Fitting an antibody to an acidic, aromatic site on a Campylobacter SMI1/KNR4 family protein

The chemical problem at this site was that greasy and charged groups lay side by side. The target, an SMI1/KNR4 family protein from Campylobacter, presented phenylalanine and isoleucine side chains among several carboxylates, a few basic residues and exposed loop backbone. A binder had to cover the nonpolar surface without stranding the polar groups next to it.

The target sequence, possibly one domain of the protein: MEWKYVKNTTIDRILEVEKQYNIKLPEDLKQCILSYNNGRPSYNIFDTQKTKNRTIKKLLSYNKEDKENIFTFANIIGEENKNCFPIAIDEFGNFICLQDNKIVLWLHETASVEFIANSFNEFLELLHK

The starting antibody Fv: VH: EVQLVESGGGLIQPGGSLRLSCAASGLTIYKYYMHWVRQAPGKGLEWVSVLDLVGTQNYADSVKGRFTISRNNSKNTLYLQMNSLRAEDTAIYYCARQVDSYLHSWGQGTLVTVSS VL: DIQMTQSPSSVSASVGDRVTITCRASQGIYTRLAWYQQKPGKAPQLLIYAASNLASGVPPRFSGSGSGTDFTLTITSLQPEDFASYYCQQINESQIATFGGGTKVEIK

Predicted structure:
Amino acid sequence: MEWKYVKNTTIDRILEVEKQYNIKLPEDLKQCILSYNNGRPSYNIFDTQKTKNRTIKKLLSYNKEDKENIFTFANIIGEENKNCFPIAIDEFGNFICLQDNKIVLWLHETASVEFIANSFNEFLELLHK
Amino acid sequence: EVQLVESGGGLIQPGGSLRLSCAASGLTIYKYYMHWVRQAPGKGLEWVSVLDLVGTQNYADSVKGRFTISRNNSKNTLYLQMNSLRAEDTAIYYCARQVDSYLHSWGQGTLVTVSS
Amino acid sequence: DIQMTQSPSSVSASVGDRVTITCRASQGIYTRLAWYQQKPGKAPQLLIYAASNLASGVPPRFSGSGSGTDFTLTITSLQPEDFASYYCQQINESQIATFGGGTKVEIK
Repeated sequence: MEWKYVKNTTIDRILEVEKQYNIKLPEDLKQCILSYNNGRPSYNIFDTQKTKNRTIKKLLSYNKEDKENIFTFANIIGEENKNCFPIAIDEFGNFICLQDNKIVLWLHETASVEFIANSFNEFLELLHK
Repeated sequence: EVQLVESGGGLIQPGGSLRLSCAASGLTIYKYYMHWVRQAPGKGLEWVSVLDLVGTQNYADSVKGRFTISRNNSKNTLYLQMNSLRAEDTAIYYCARQVDSYLHSWGQGTLVTVSS
Repeated sequence: DIQMTQSPSSVSASVGDRVTITCRASQGIYTRLAWYQQKPGKAPQLLIYAASNLASGVPPRFSGSGSGTDFTLTITSLQPEDFASYYCQQINESQIATFGGGTKVEIK
């Protein structure tokens, strides 16, 4: 798996997000953010329990100065579903989210959630070309 | 109920400028990818432009450099600034809301006629 | 950009006929294909999404099929209200939408 367009972040920026949104991020996710913040994975196709051939565009950035960042999109999700925290976005404005320590796809229009994986590392293992 | 209402169309001479508006109700436009699509009289649908969730723009080659898509979030309104208009820009212009990979909601359209 | 080739450009048909419209993408798009119906003087309306799913309120005489590059819209028993133009469409990863050239379904 290759990652492109990485913009480095720091543990302090991750901790600031946890504090601001009153959330504890899983360690597997934090390690990926420290290595590949803002990154676009080369294997980007996955299925949910309900739909096939979904895509991940990129991880959301933990840096406020980056365009597609956690701070911009957490407000969108929080207005619709307070139990979903966005971690990535697809090309179509749907969000890959943490919900109850699981990885889900949040579909903006229907306010519905589709299960993907039980952990962030499991989600990465589902990605293919 | 979702409604998109376009306005600002009219008759203009070649080289002129117009700004189209798309006023939205029943949805918050900055939460969606928003598009302009046009249809010349008797012709098919032609995609014109998109504005993404963070304000990044994309355009069809035929309008690039002449048209600018934008929005005003406090007015919940999408815009298309059209400069250096040409006869081939004559069309009905629709705004449309993207849901997933599909244009789910469309306005009624506004007619732009470019002729001398 | 992904080009969408739609055929036929027009169909002359009678009420009760079966009508088939095809759409070909210049590269694979999985099932990310929509069909729109446009009646004269009206805006387009979503008919089918994800290649085969009917939009809300669309009668079951409409069906869509296909994946990859080749897609089909079928009307199994044409009704008077189905005389319209039909367009296929995809949106790519850069949110660039492309439409097929359209198919006008006319009364015979």

Residues are numbered sequentially along each chain, without an antibody numbering scheme. All structures and binding outcomes here were computational predictions, and none was measured.

In the starting model, heavy-chain CDR-H1 and CDR-H2 faced the target's Phe73, Ile76 and His108. CDR-H3 and the light chain gathered around the target loop bearing Glu91 and Phe92, with salt bridges from CDR-H3 to the target's Arg54 and Glu109. Each design was made from the best one so far, the template, and compared with it.

1. Heavy-chain L53Q made predicted binding much stronger and became the template. In CDR-H2, leucine had rested against the target's Phe73. Glutamine kept that contact, reached Ile76 and formed a hydrogen bond to the backbone of Gly93. Elsewhere, heavy-chain Tyr30 met the target's Ile76, and heavy-chain Thr56 hydrogen-bonded to its Lys67. A slender side chain with a neutral polar tip seemed to suit this border between nonpolar surface and open backbone.

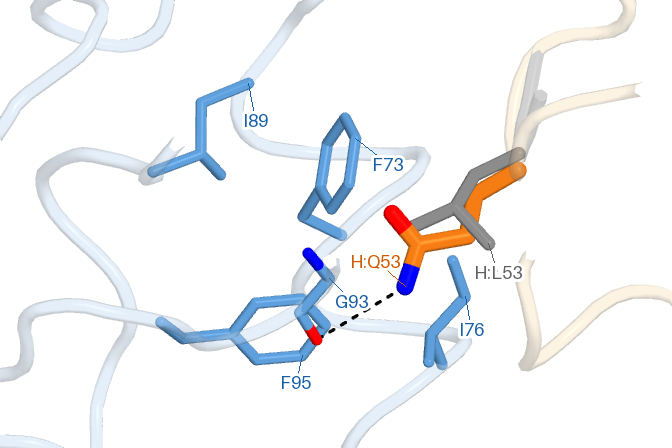
Heavy-chain L53Q is shown near the target's Phe73, Ile76 and Gly93, with the old side chain gray, the new one orange and target residues blue. Only one of the repeated predictions is pictured each time, with dashes for its possible hydrogen bonds; a bond that most other predictions lack is treated as absent in the text.

2. Heavy-chain V99P/D100T underperformed badly in silico. In the template's CDR-H3, Val99 lay against the target's Glu109, while Asp100 formed a salt bridge with Arg54 and a hydrogen bond with Asn94. The mutant could not be placed reliably on the target. Proline may have distorted the loop and threonine removed a charge, but their effects could not be separated.

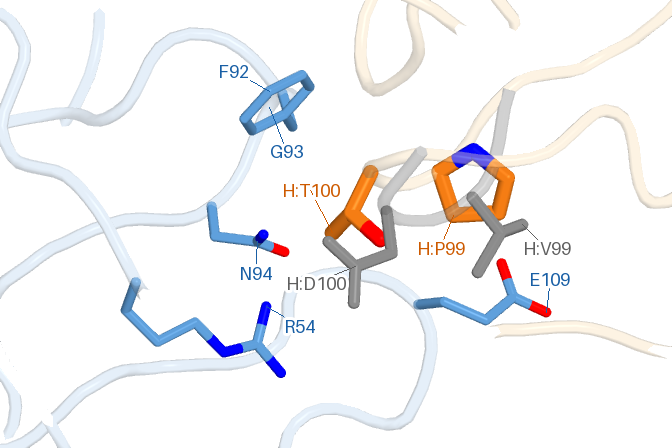
Heavy-chain V99P/D100T is laid onto the template's pose beside the target's Arg54, Asn94 and Glu109.

3. Heavy-chain Q53T was predicted to be highly damaging. Glutamine had spanned the target's Phe73, Ile76 and Gly93, whereas the threonine design had no dependable binding geometry. Threonine is also polar, but it is short and branches near the backbone, so it probably lacked the reach.

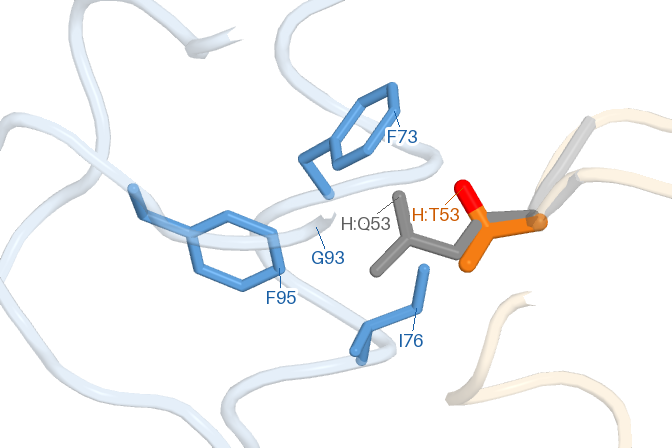
Heavy-chain Q53T is overlaid on the template's pose with the target's Phe73, Ile76 and Gly93.

4. With heavy-chain K31Y, predicted binding was far weaker. This CDR-H1 lysine had leaned on the target's Ile76, and with tyrosine the position of the antibody became uncertain. A flexible, positive side chain may have fitted better than a rigid ring, especially as it had paired with the target's Glu79 and Glu80 in the starting model.

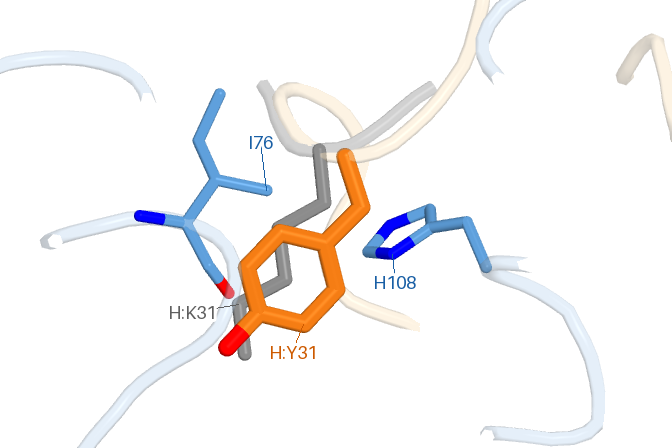
Heavy-chain K31Y is placed on the template's pose next to the target's Ile76 and His108.

5. Heavy-chain Q98N/V99L underperformed the template by a wide margin in silico. Gln98 had only grazed the target's Phe92, and asparagine made no consistent contact. Leucine lay against the target's Glu109, as valine had. These small differences did not explain so large a loss. The shape of CDR-H3 may have suffered, but neither mutation could be singled out.

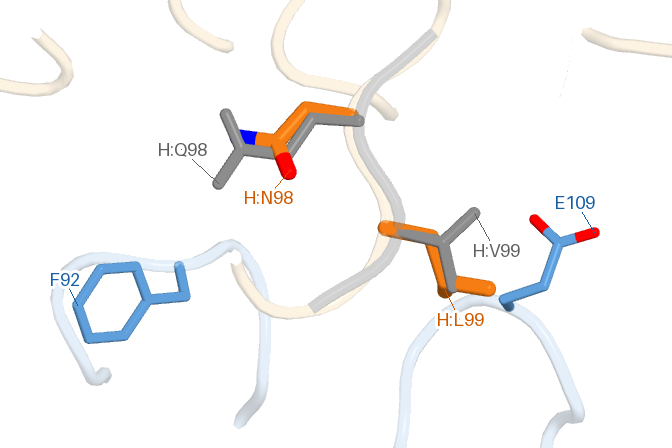
Heavy-chain Q98N/V99L appears with the target's Phe92 and Glu109.

6. Heavy-chain D100I weakened predicted binding sharply and left no trustworthy model of the complex. Isoleucine could supply neither aspartate's salt bridge to the target's Arg54 nor its hydrogen bond to Asn94. It did remove a negative charge near the target's Asp90, but those polar partnerships apparently mattered more than the repulsion.

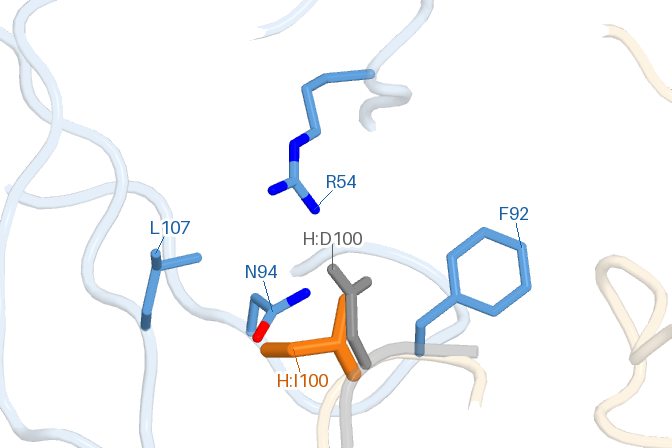
Heavy-chain D100I is superimposed on the template's pose near the target's Arg54, Phe92 and Asn94.

7. Heavy-chain Y30R gave weaker predicted binding. The CDR-H1 tyrosine had covered the target's Ile76, and arginine traded that contact for a salt bridge with Glu79. An ion pair at the edge of an interface competes with water, and this one probably repaid less than the ring had gained by shielding a nonpolar side chain.

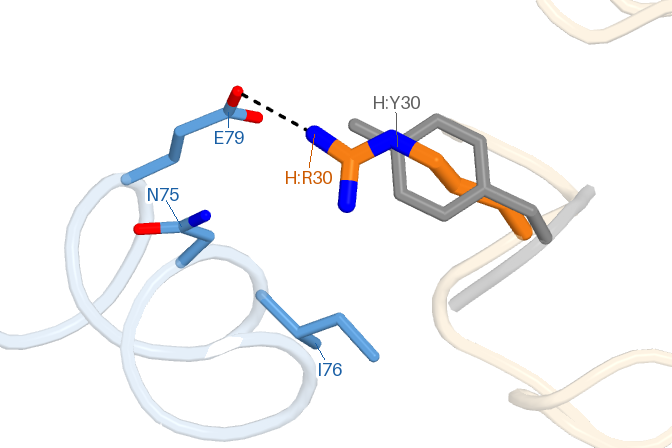
Heavy-chain Y30R is drawn with the target's Asn75, Ile76 and Glu79.

8. Heavy-chain D52G was predicted to do severe damage. The CDR-H2 aspartate had sat close to the target's Glu68, an apparently unfavorable pairing, yet the glycine design found no well-defined binding mode. The contacts offered no explanation. Perhaps glycine loosened the loop that presented heavy-chain Gln53 and Val54.

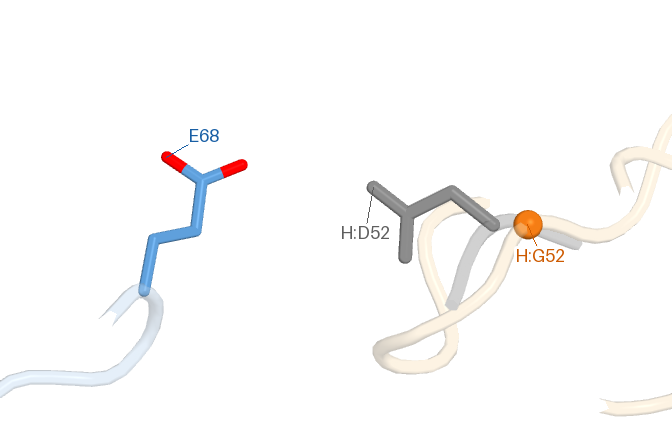
Heavy-chain D52G is shown beside the target's Glu68.

9. Heavy-chain Q53L/Q98M fell far short of the template in silico, with no reliable placement. Restoring leucine removed the amide that had bonded to the target's Gly93, while methionine replaced a glutamine that had just brushed Phe92. Reversing the earlier gain plausibly cost something. However, the starting antibody had bound in the model with Leu53, so Met98 may also have contributed.

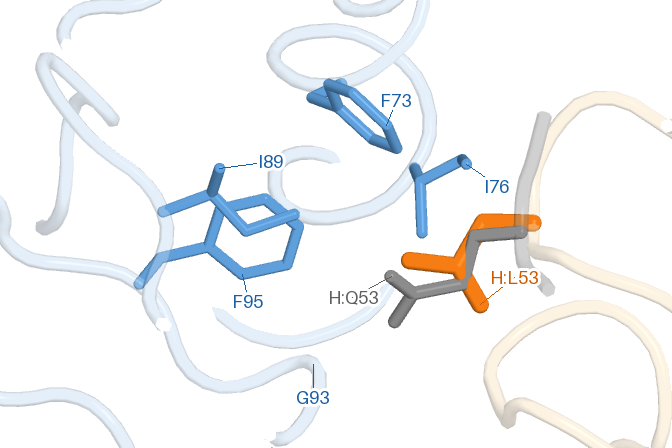
Heavy-chain Q53L is shown among the target's Phe73, Ile76, Gly93 and Phe95.

10. For heavy-chain Q53R, predicted binding was much weaker. Arginine retained the contacts with the target's Phe73 and Ile76 and the hydrogen bond to the Gly93 backbone, and it also pressed against Gly93. The contacts alone therefore did not account for the loss. A bulkier, charged group may have been costly to bury here, which suggested that glutamine's size and neutrality counted along with its hydrogen bond.

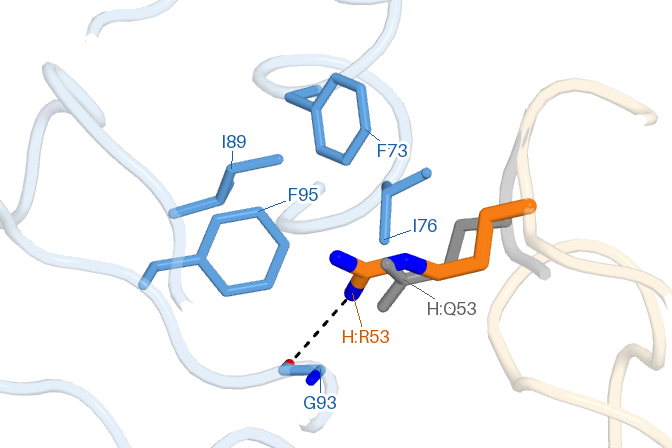
Heavy-chain Q53R is drawn against the target's Phe73, Ile76 and Gly93.

11. Heavy-chain S101T was predicted to be advantageous, and this design became the template. Both serine and threonine touched the target's Phe92 from CDR-H3, so no new partner explained the gain. The added methyl group may have fitted more snugly against the ring or steadied the loop, while the hydroxyl was preserved.

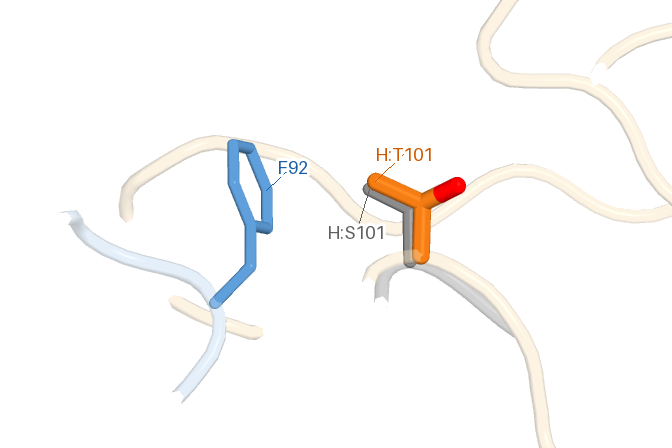
Heavy-chain S101T is shown next to the target's Phe92.

12. Heavy-chain D100V made predicted binding far weaker, and the complex could not be modelled with confidence. Like isoleucine, valine had nothing to offer the target's Arg54 or Asn94. Every replacement tried here was both uncharged and branched near the backbone, so the lost carboxylate was the likeliest cause, though loop strain remained possible.

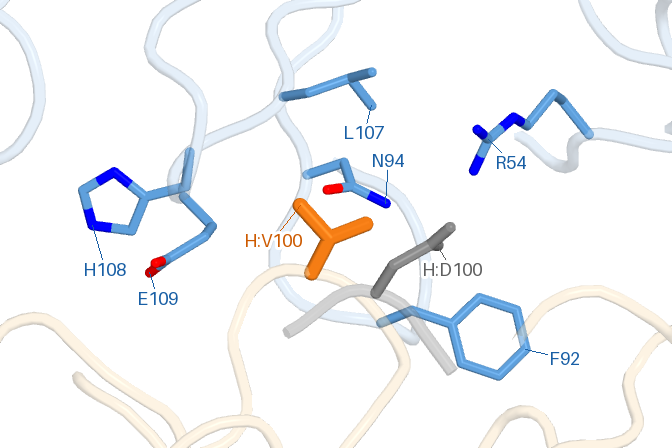
Heavy-chain D100V is set onto the template's pose near the target's Arg54, Phe92 and Asn94.

13. Heavy-chain Y30W/H104K outperformed the template in silico and replaced it. Tryptophan kept tyrosine's contact with the target's Ile76 and extended to Asn75. In CDR-H3, histidine had scarcely reached the target's Glu109, whereas lysine formed a salt bridge with it. A backbone-to-backbone hydrogen bond also appeared between heavy-chain Asp100 and the target's Phe92. The broader ring and the positive charge both made chemical sense, but neither was tested alone.

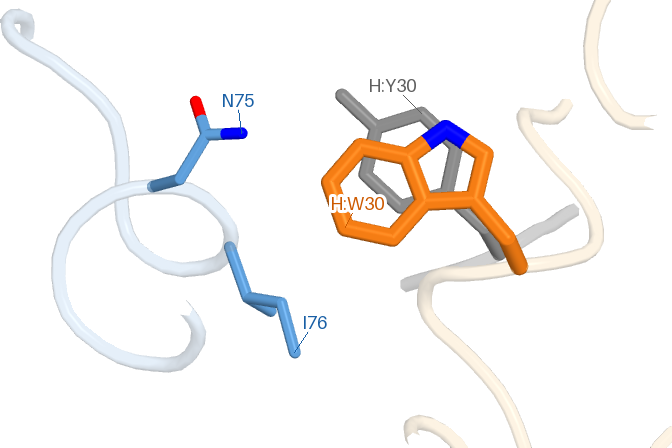
Heavy-chain Y30W is shown with the target's Asn75 and Ile76.

14. Light-chain R32G was predicted to be very damaging. This CDR-L1 arginine had hydrogen-bonded to the backbone of the target's Asn53 and lain against Phe92. Without it, the antibody had no convincing placement. Its long side chain had linked two target loops, a job that glycine presumably could not do.

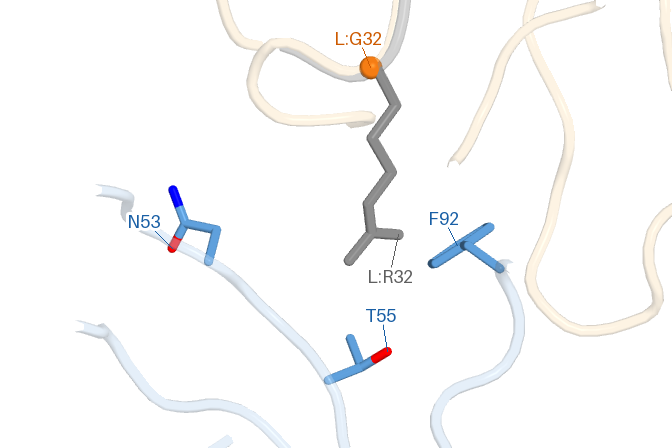
Light-chain R32G is laid onto the template's pose with the target's Asn53, Thr55 and Phe92.

15. Heavy-chain T101F/light-chain E93I underperformed in silico. Phenylalanine still contacted the target's Phe92, and the CDR-L3 isoleucine met Glu91 as glutamate had. However, the backbone hydrogen bond between heavy-chain Asp100 and the target's Phe92 disappeared. The larger ring may have nudged CDR-H3, or isoleucine may have suited its charged neighbor poorly, but the paired mutations left this unresolved.

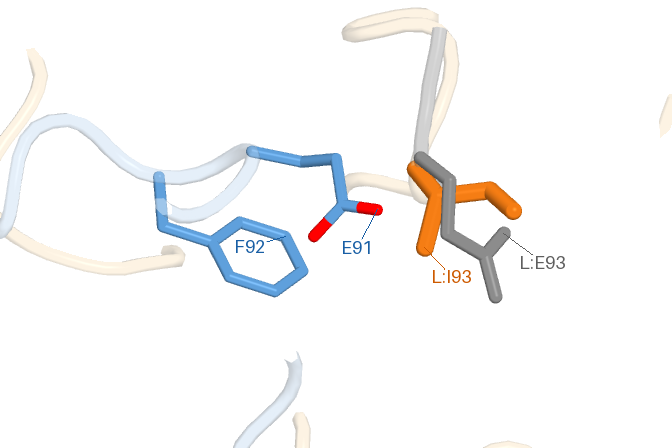
Light-chain E93I is shown beside the target's Glu91 and Phe92.

The best design overall was design 13, which carried heavy-chain Y30W/L53Q/S101T/H104K and an unchanged light chain. Its interface was modelled with confidence, and its predicted binding was much stronger than that of the starting antibody.

The final sequence: VH: EVQLVESGGGLIQPGGSLRLSCAASGLTIWKYYMHWVRQAPGKGLEWVSVLDQVGTQNYADSVKGRFTISRNNSKNTLYLQMNSLRAEDTAIYYCARQVDTYLKSWGQGTLVTVSS VL: DIQMTQSPSSVSASVGDRVTITCRASQGIYTRLAWYQQKPGKAPQLLIYAASNLASGVPPRFSGSGSGTDFTLTITSLQPEDFASYYCQQINESQIATFGGGTKVEIK

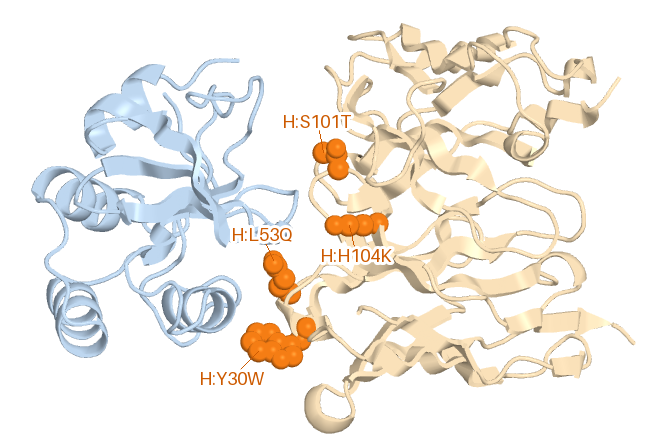
The whole final complex is shown with the target pale blue, the binder pale orange and the side chains that differ from the start as orange spheres.

Taken together, the predictions favored matching each patch of this target with its own chemistry. Around the target's Phe73 and Ile76, they favored an aromatic ring at heavy-chain position 30, lysine at 31 and a neutral glutamine at 53. That glutamine kept its nonpolar contacts in the final model, although its hydrogen bond to Gly93 was no longer evident. Around the target's Phe92, they favored a compact threonine at heavy-chain position 101 and arginine at light-chain position 32, with heavy-chain Tyr33 also covering the loop. Charge was best placed as heavy-chain Asp100 opposite the target's Arg54, and as heavy-chain Arg97, probably helped by Lys104, opposite its Glu109.

The predictions argued against nonpolar replacements for heavy-chain Asp100, a shorter or positively charged residue at heavy-chain position 53, and glycine at heavy-chain 52 or light-chain 32. Paired changes involving heavy-chain Gln98 or Val99 also fared poorly. Neither adding a salt bridge nor removing a like charge was enough, by itself, to promise stronger predicted binding.